A phenylalanine on a loop, with acidic side chains nearby, was the most distinctive residue of the site on this target, an anti-sigma factor antagonist. The rest of the site was largely helical and mixed serines, hydrophobic residues and charged groups. The binder was a helical miniprotein of 79 residues.

Target sequence: MAETEGAAVPERLLITRTTTGDGVSLVVLAGEVDLDGSGRLREVLLASVESAPGTVVDFGEVGFLDSSGINVLISAHRAAESRGVWFRLAAPRDAVERVLRLVGVDALIPCYPSVERALTA

Starting binder sequence: SNEETKEAVEELEEIAEEAMEKIEKEEDIEKIGEIFKVASRKLVKIAVESPSEKVGKVFKILLFKLLDFFKSKVAKLNQ

Backbone model:
Amino acid sequence: MAETEGAAVPERLLITRTTTGDGVSLVVLAGEVDLDGSGRLREVLLASVESAPGTVVDFGEVGFLDSSGINVLISAHRAAESRGVWFRLAAPRDAVERVLRLVGVDALIPCYPSVERALTA
Amino acid sequence: SNEETKEAVEELEEIAEEAMEKIEKEEDIEKIGEIFKVASRKLVKIAVESPSEKVGKVFKILLFKLLDFFKSKVAKLNQ
């Protein structure tokens, strides 16, 4: 719980990390990636990059992405490069796909239309 | 159209400038975060809804300018 835990504060970003049979980290996001969730996302992605030979970030249930989230993605990408592991984005939709393209993240970080494609690239 | 593009660019610029002015004057980090979040959402909405390449380019510039400004302000307050 982000605040006092005594109040029902809606989570805008849900983050689930699982590990595939090959040891790849799959980080599934749901909701909105903005300033409120960016700190938690950063922690999860950096931990994933440190512990796995590759990371896929699944945007399939993400409805919003801004510069705070993009900054986290770029940081994780750089950390992955530094460690010699791969870092891939998957399944961005609608507004999120457009933001990634407008900012040029899709030219920097490999982005795939599905988790399956990102896992088997 | 050119007129729709000009209006969107002007709106992006106004949102970013107003947000940076408000952030500069504010000392409460939580309030600064709220100003940043509101402005960022407005910028994204305009950019996503516009087919204009120019709007997209201006959006990218302003989005990161606002982010850098926000981060710099928060860093100063945490000293």

All structures here were computed, and effects on binding were judged in silico by a model's score for the interface, with nothing measured.

The starting binder met the target with its second and third helices. The second ran from the target's L35 and D36, past the loop bearing E32, D34, F64 and D66, to A95 and R98. The third lay against the target's S67, I70, N71, L102 and V103. In each round, a script made one or two replacements in the incumbent, the best design up to that point.

## Round 1: L67→N

Replacing L67 with asparagine, in the binder's third helix, left predicted affinity about the same. The leucine had rested against the target's S67 and N71. Asparagine stayed against S67 and formed a hydrogen bond to it, but gave up N71. Both target residues are polar, so the new bond may have made up for the lost packing. The starting design remained the incumbent.

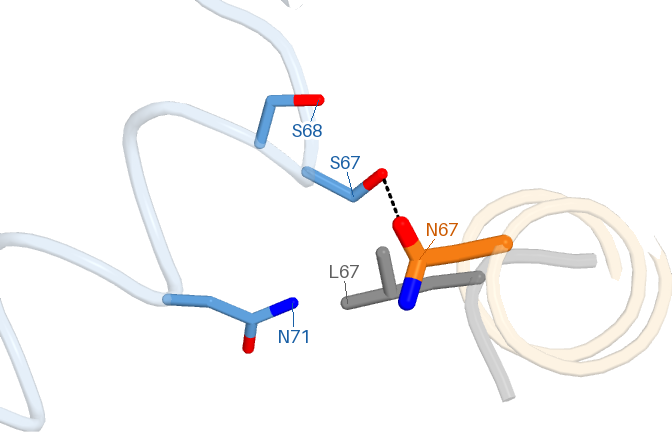
Binder L67→N beside target S67, S68 and N71, with the old side chain in gray, the new one in orange and the target's residues in blue. Dashes in these pictures mark polar contacts in a single prediction; some don't hold up in repeat predictions, and the text doesn't count them.

## Round 2: R41→Y

With R41→Y in the second helix, predicted affinity fell. The binder's arginine had formed salt bridges with the target's E32 and D34 while lying against its F64. Tyrosine kept the contact with the aromatic ring but had no charge to offer the carboxylates, the likely reason for the decline. Arginine was retained.

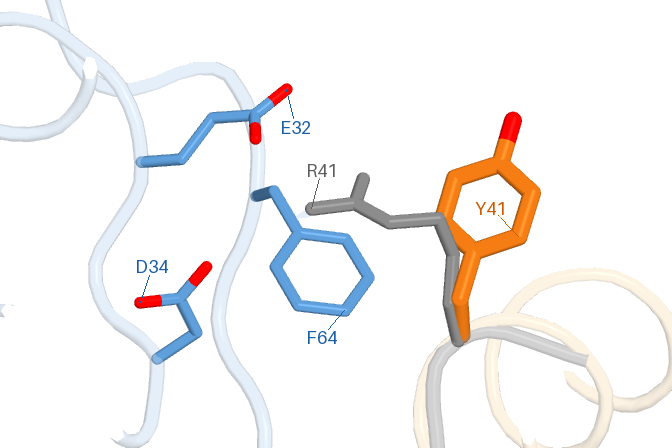
Binder R41→Y with target E32, D34 and F64.

## Round 3: R41→T and K60→F

The pair R41→T and K60→F underperformed badly in silico. The model could not place this variant reliably, so only the old contacts offered clues. Threonine removed the charge that had paired with the target's E32 and D34. In the binder's third helix, K60 had leaned on the target's V103 and donated a hydrogen bond to its backbone, which a phenylalanine side chain cannot do. Either loss could have mattered, and neither replacement was kept.

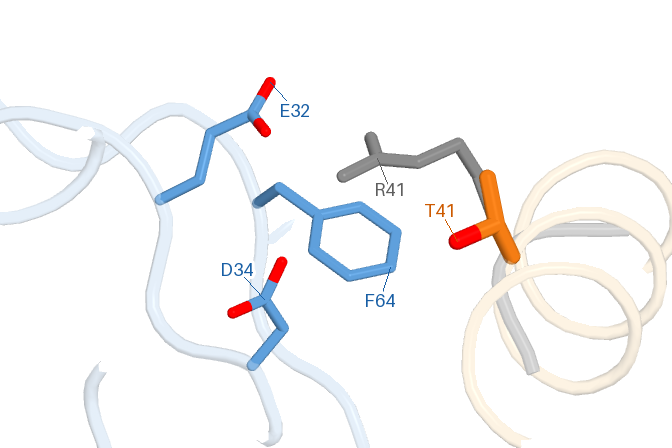
Binder R41→T near target E32, D34 and F64, with the variant superimposed on the earlier design's pose.

## Round 4: K71→Y

K71→Y, late in the third helix, was expected to reduce affinity sharply. The binder's lysine had only grazed the target's N71. Tyrosine brushed both N71 and S68, and the binder's L67 also came to rest against S68. These small changes did not account for so large a drop. The incumbent kept its lysine.

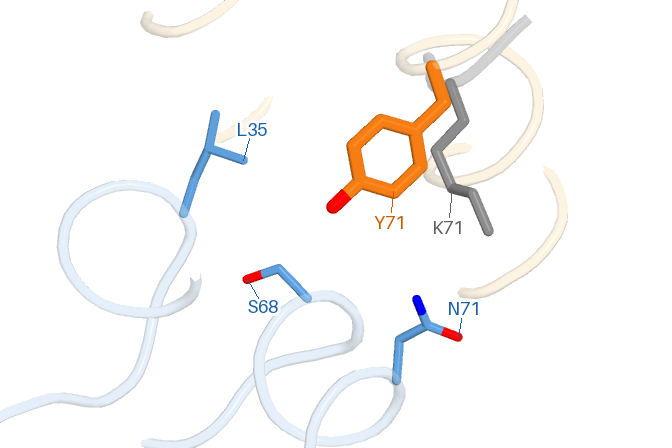
Binder K71→Y with target L35, S68 and N71.

## Round 5: F70→E

The F70→E variant was inferior by the score. From the third helix, the binder's phenylalanine had covered the target's L35, whereas glutamate hardly reached it. A carboxylate is a poor partner for a leucine side chain, and the loss of hydrophobic cover probably explained the result. The binder gained a hydrogen bond from its L63 backbone to the target's S67, and packing between its L67 and the target's S68, but these did not compensate. F70 stayed.

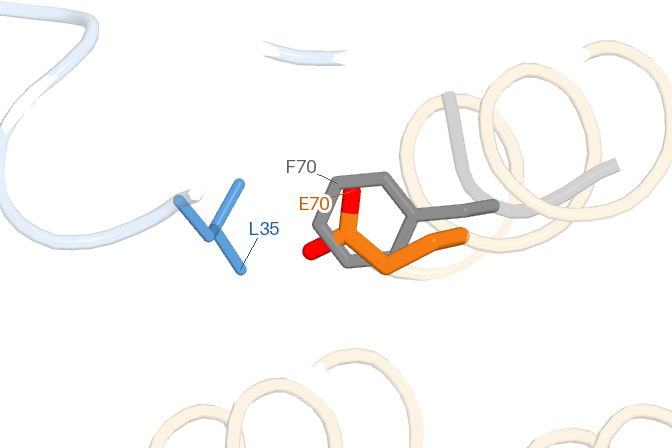
Binder F70→E next to target L35.

## Round 6: V48→I

Predicted affinity fell when V48, near the end of the second helix, became isoleucine. The binder's valine had sat against the target's A95 and R98, with its backbone hydrogen-bonded to R98. Isoleucine kept the packing and extended it to V99, but the hydrogen bond disappeared, as did the one between the binder's S50 backbone and R98. The extra methylene may have nudged this end of the helix out of position. The replacement was dropped.

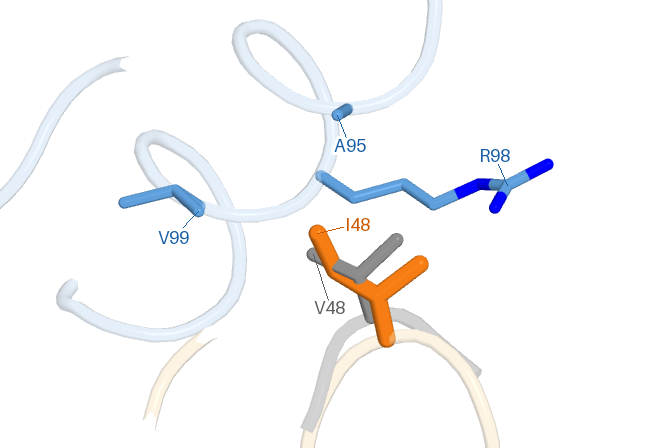
Binder V48→I with target A95, R98 and V99.

## Round 7: K60→R and L67→V

Together, K60→R and L67→V were far inferior by the score. Locally, little changed: arginine reproduced the lysine's packing and backbone hydrogen bond at the target's V103, and valine still met the target's S67 and N71.

The differences lay elsewhere. The binder's F64, between the two replaced positions on the third helix, lost its hold on the target's I70 and V103. The binder's S40 gained a hydrogen bond to the target's S67, and its F59 reached V103. Unseating the binder's F64 was a plausible cause of the decline, though it could not be traced to either replacement alone. Both were discarded.

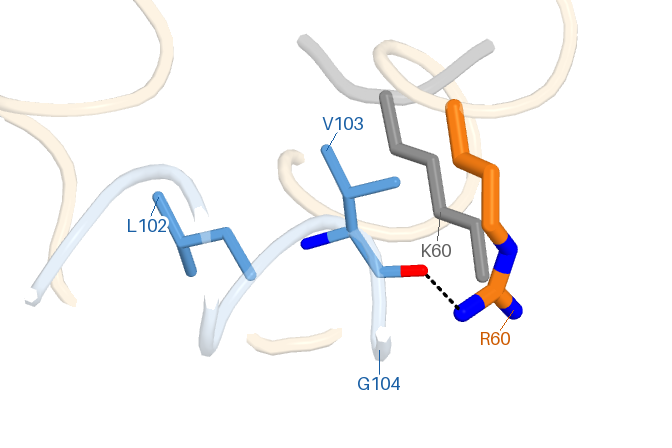
Binder K60→R beside target L102, V103 and G104.

## Round 8: A16→V and E27→T

With A16→V in the first helix and E27→T in a loop, the binder outperformed the incumbent in silico. Neither position made a lasting contact with the target before or after, so the interface offered no direct explanation. An effect on the binder's own packing or charge was conceivable, but the two replacements were never separated. Both were carried forward in the new incumbent.

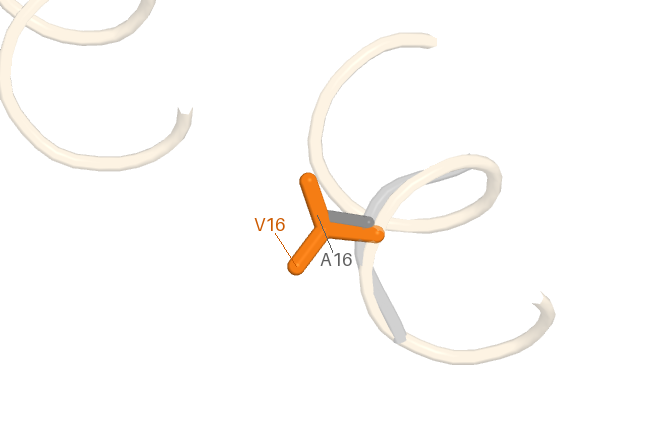
Binder A16→V, with no target residue near enough to be shown.

## Round 9: V44→H and L63→H

Introducing V44→H and L63→H made no appreciable difference to predicted affinity. In the binder's second helix, V44 had lain against the target's F64 and D66, and histidine kept F64 while exchanging D66 for V99. In the third helix, H63 preserved the leucine's contact with the target's S67 and added V103.

The binder's L67 also picked up the target's S68, while its S40 lost packing with D66 and its F59 lost L102. Gains and losses may have cancelled, and the incumbent was unchanged.

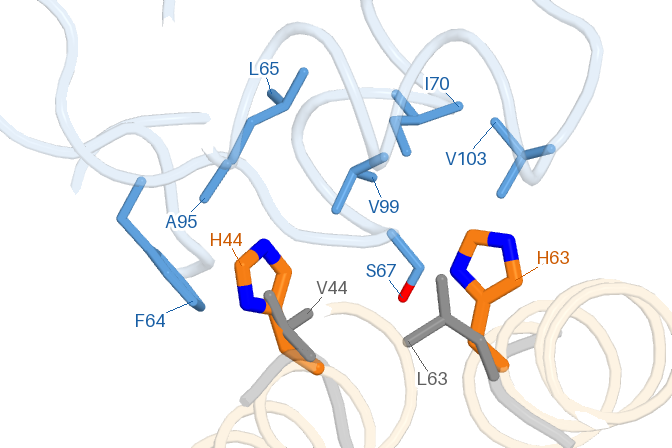
Binder V44→H and L63→H among target F64, S67, V99 and V103.

## Round 10: F36→R

Predicted affinity fell steeply with F36→R. From the second helix, the binder's phenylalanine had packed against the target's L35, the same leucine that F70 covered. No dependable pose emerged for the arginine variant. Although the target's D34 and D66 were nearby, a flexible, charged side chain was presumably a poor substitute for a ring against leucine. F36 was retained.

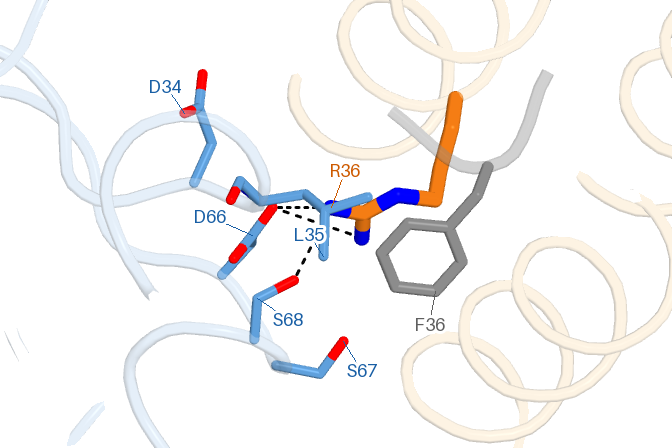
Binder F36→R near target D34, L35, D66, S67 and S68.

## Round 11: R41→H and V48→A

The variant carrying R41→H and V48→A underperformed by a wide margin in silico. Like tyrosine before it, histidine at binder position 41 stayed against the target's F64 but formed no salt bridge with E32 or D34. It is shorter than arginine and mostly uncharged at neutral pH. Alanine at position 48 lost the valine's contact with the target's A95 and only skimmed R98. Both changes plausibly loosened the second helix, in unknown proportions, and neither was adopted.

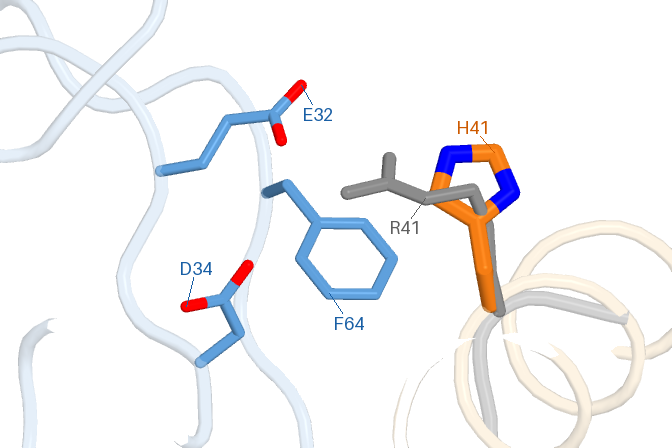
Binder R41→H with target E32, D34 and F64.

## Round 12: R41→L

On its own, R41→L was expected to reduce affinity greatly. The model found no convincing arrangement for the complex. Leucine could in principle have packed against the target's F64, but it could not replace the salt bridges to E32 and D34. The result suggested that hydrophobic bulk was not enough at this binder position, and arginine stayed.

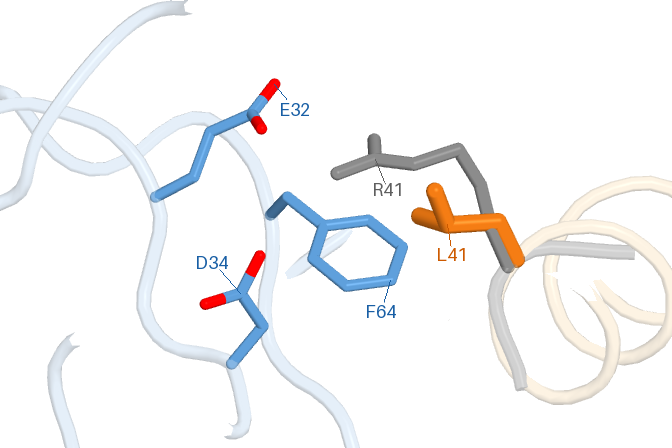
Binder R41→L near target E32, D34 and F64, with the variant overlaid on the earlier design's pose.

## Round 13: K37→V and A47→V

Two replacements in the second helix, K37→V and A47→V, brought a large fall in predicted affinity. The binder's K37 had lain along the target's L35 and D36 and formed a salt bridge with D36, while A47 had sat at the fringe of the target's R98 and L102. The variant's position on the target was too uncertain for new contacts to be read. Losing the salt bridge was one possible cause, and adding two residues of modest helix propensity was another. The incumbent stood.

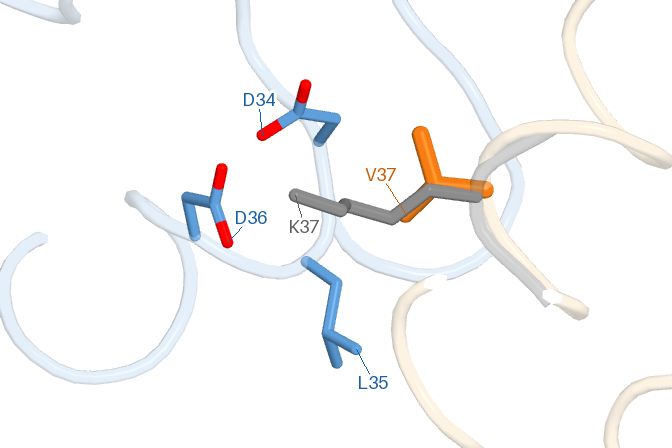
Binder K37→V near target D34, L35 and D36, with the variant placed on the earlier design's pose.

## Round 14: F36→Y and L67→I

By the score, the combination of F36→Y and L67→I was much inferior. The binder's new tyrosine still covered the target's L35 and added hydrogen bonds to S67 and to the backbone of S68. Isoleucine kept the target's S67 and traded N71 for S68. Elsewhere, the binder's S40 gained a hydrogen bond to the target's D66, and its E34 came close to the like-charged D36.

Charge repulsion or the cost of burying a hydroxyl might have contributed, but the contacts did not clearly explain the size of the loss. Despite the added hydrogen bonds, the pair was not kept.

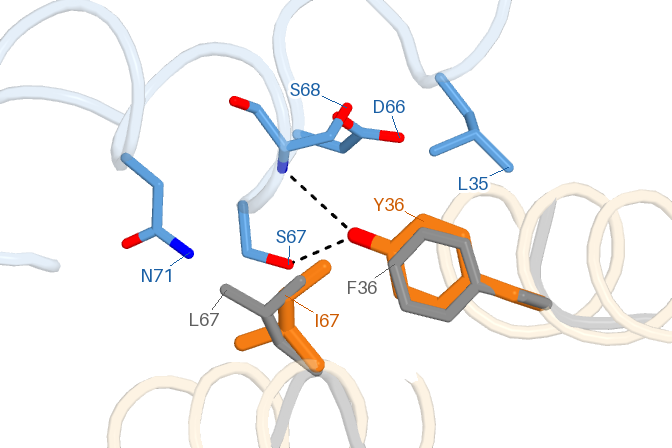
Binder F36→Y and L67→I with target L35, D66, S67, S68 and N71.

## Round 15: R41→Y

R41→Y, now made in the binder carrying V16 and T27, sent predicted affinity sharply down. As in round 2, tyrosine held on to the target's F64 and forfeited the salt bridges with E32 and D34. A new hydrogen bond between the binder's A47 backbone and the target's R98 did not rescue it. Every variant lacking R41 had now underperformed in silico, consistent with a need for positive charge at this acidic pair. Arginine again remained.

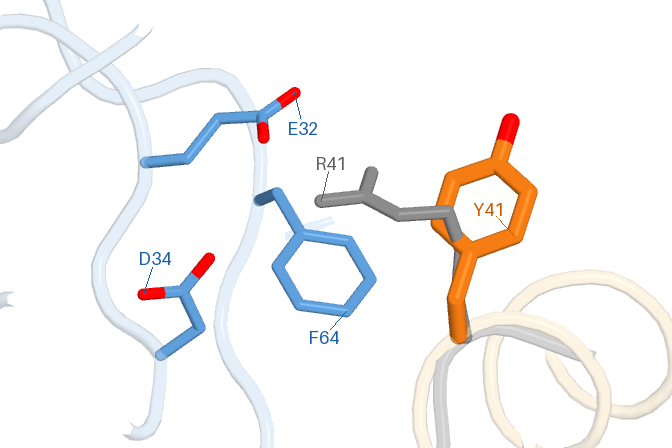
Binder R41→Y beside target E32, D34 and F64.

## Round 16: L63→H

Predicted affinity rose with L63→H alone. Histidine kept the leucine's contact with the target's S67 and also reached V103. The binder's F36 and L67 both gained packing against the target's S68, and its F64 against S67, suggesting a closer fit around these serines.

The same histidine had brought no net benefit in round 9, which implied that V44→H had offset it there. H63 became part of the incumbent.

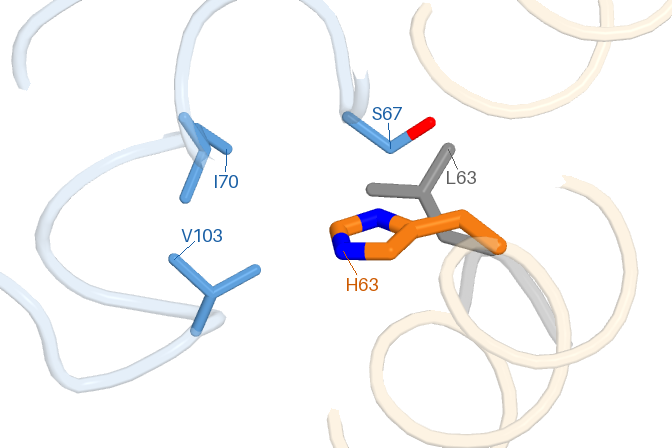
Binder L63→H with target S67, I70 and V103.

## Round 17: H63→S

The replacement H63→S was expected to enhance affinity further. Serine gave up the histidine's packing against the target's S67 and V103, and the binder's backbone at this position hydrogen-bonded to S67 instead. The binder's S40 gained a hydrogen bond to the target's D66, although its R41 also came near the like-charged R12.

Since histidine and serine had both surpassed leucine in silico, a polar residue may have suited the target's S67 better, with serine perhaps allowing a closer approach. The backbone bond alone was not a sure explanation, having also appeared with leucine in round 5. S63 was carried forward.

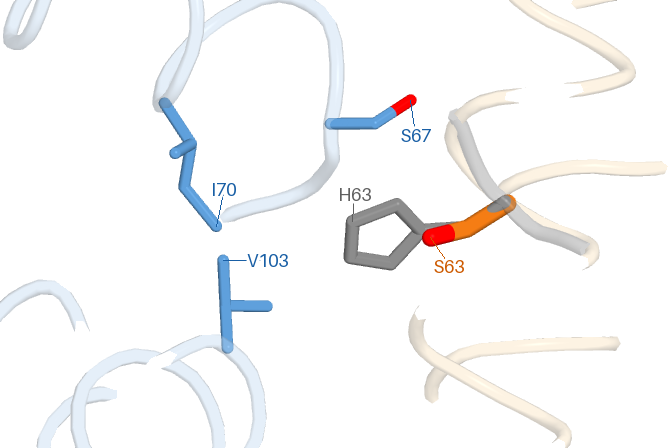
Binder H63→S with target S67, I70 and V103.

## Round 18: V48→R

V48→R underperformed the incumbent in silico. The binder's valine had packed against the target's A95 and R98. Arginine kept A95 but lost the packing with R98, making a hydrogen bond to it through the binder's backbone instead. A positive charge beside R98 may have been unwelcome, and the earlier isoleucine result suggested that added bulk was itself a problem. Valine was retained.

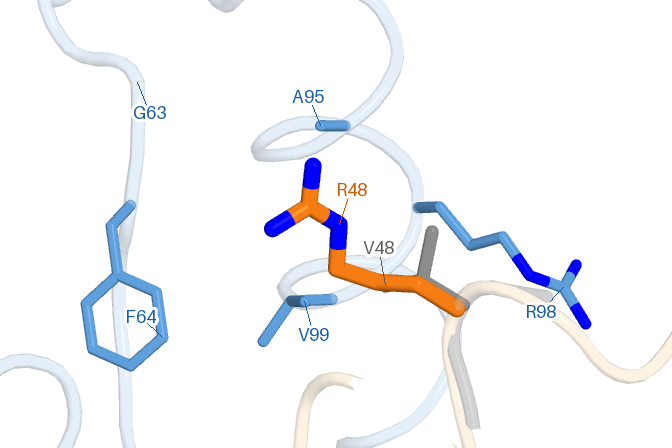
Binder V48→R with target F64, A95, R98 and V99.

## Round 19: F59→Y

Predicted affinity held roughly steady with F59→Y in the third helix. The binder's phenylalanine had rested on the target's L102, and tyrosine rested on the adjacent V103. Exchanging one hydrophobic neighbour for another was apparently an even trade, and the incumbent kept F59.

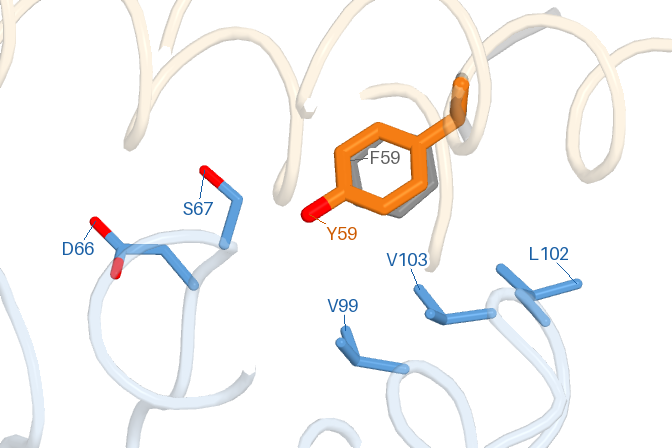
Binder F59→Y near target S67, V99, L102 and V103.

## The resulting design

The best design overall came from round 17 and differed from the start by A16→V, E27→T and L63→S. It was far superior to the starting binder by the score, and its interface was predicted with confidence.

Final binder sequence: SNEETKEAVEELEEIVEEAMEKIEKETDIEKIGEIFKVASRKLVKIAVESPSEKVGKVFKILSFKLLDFFKSKVAKLNQ

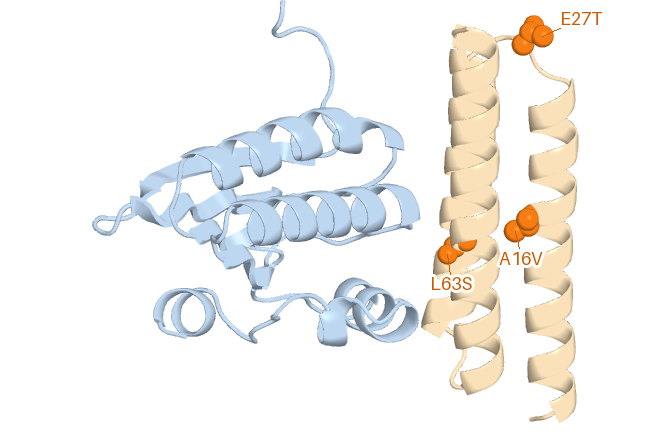
The whole final complex, with the target in pale blue, the binder in pale orange and the side chains that differ from the start as orange spheres.

## What the target favored

The predictions favored arginine at binder position 41, where it paired with the target's E32 and D34 and lay against its F64. This was the best-supported preference. The binder's K37 similarly paired with the target's D36, and its K60 bonded to the backbone of the target's V103, though both were replaced only alongside other changes.

Hydrophobic contacts carried much of the remaining interface. The predictions favored phenylalanine at binder positions 36 and 70 over the target's L35, and compact valines at 44 and 48, against the target's F64 and A95 respectively. The binder's F64, never itself replaced, covered the target's I70 and V103, while position 59 accepted either phenylalanine or tyrosine. Near the target's S67, serine did best at binder position 63, and position 67 tolerated asparagine as well as leucine. V16 and T27 were favored as a pair, for reasons the contacts did not reveal.

The predictions argued against removing the charge at binder position 41, putting charged residues over the target's L35, enlarging position 48 or placing tyrosine at 71. They also discouraged choosing replacements simply for added hydrogen bonds, since several variants gained such bonds and still fell in predicted affinity.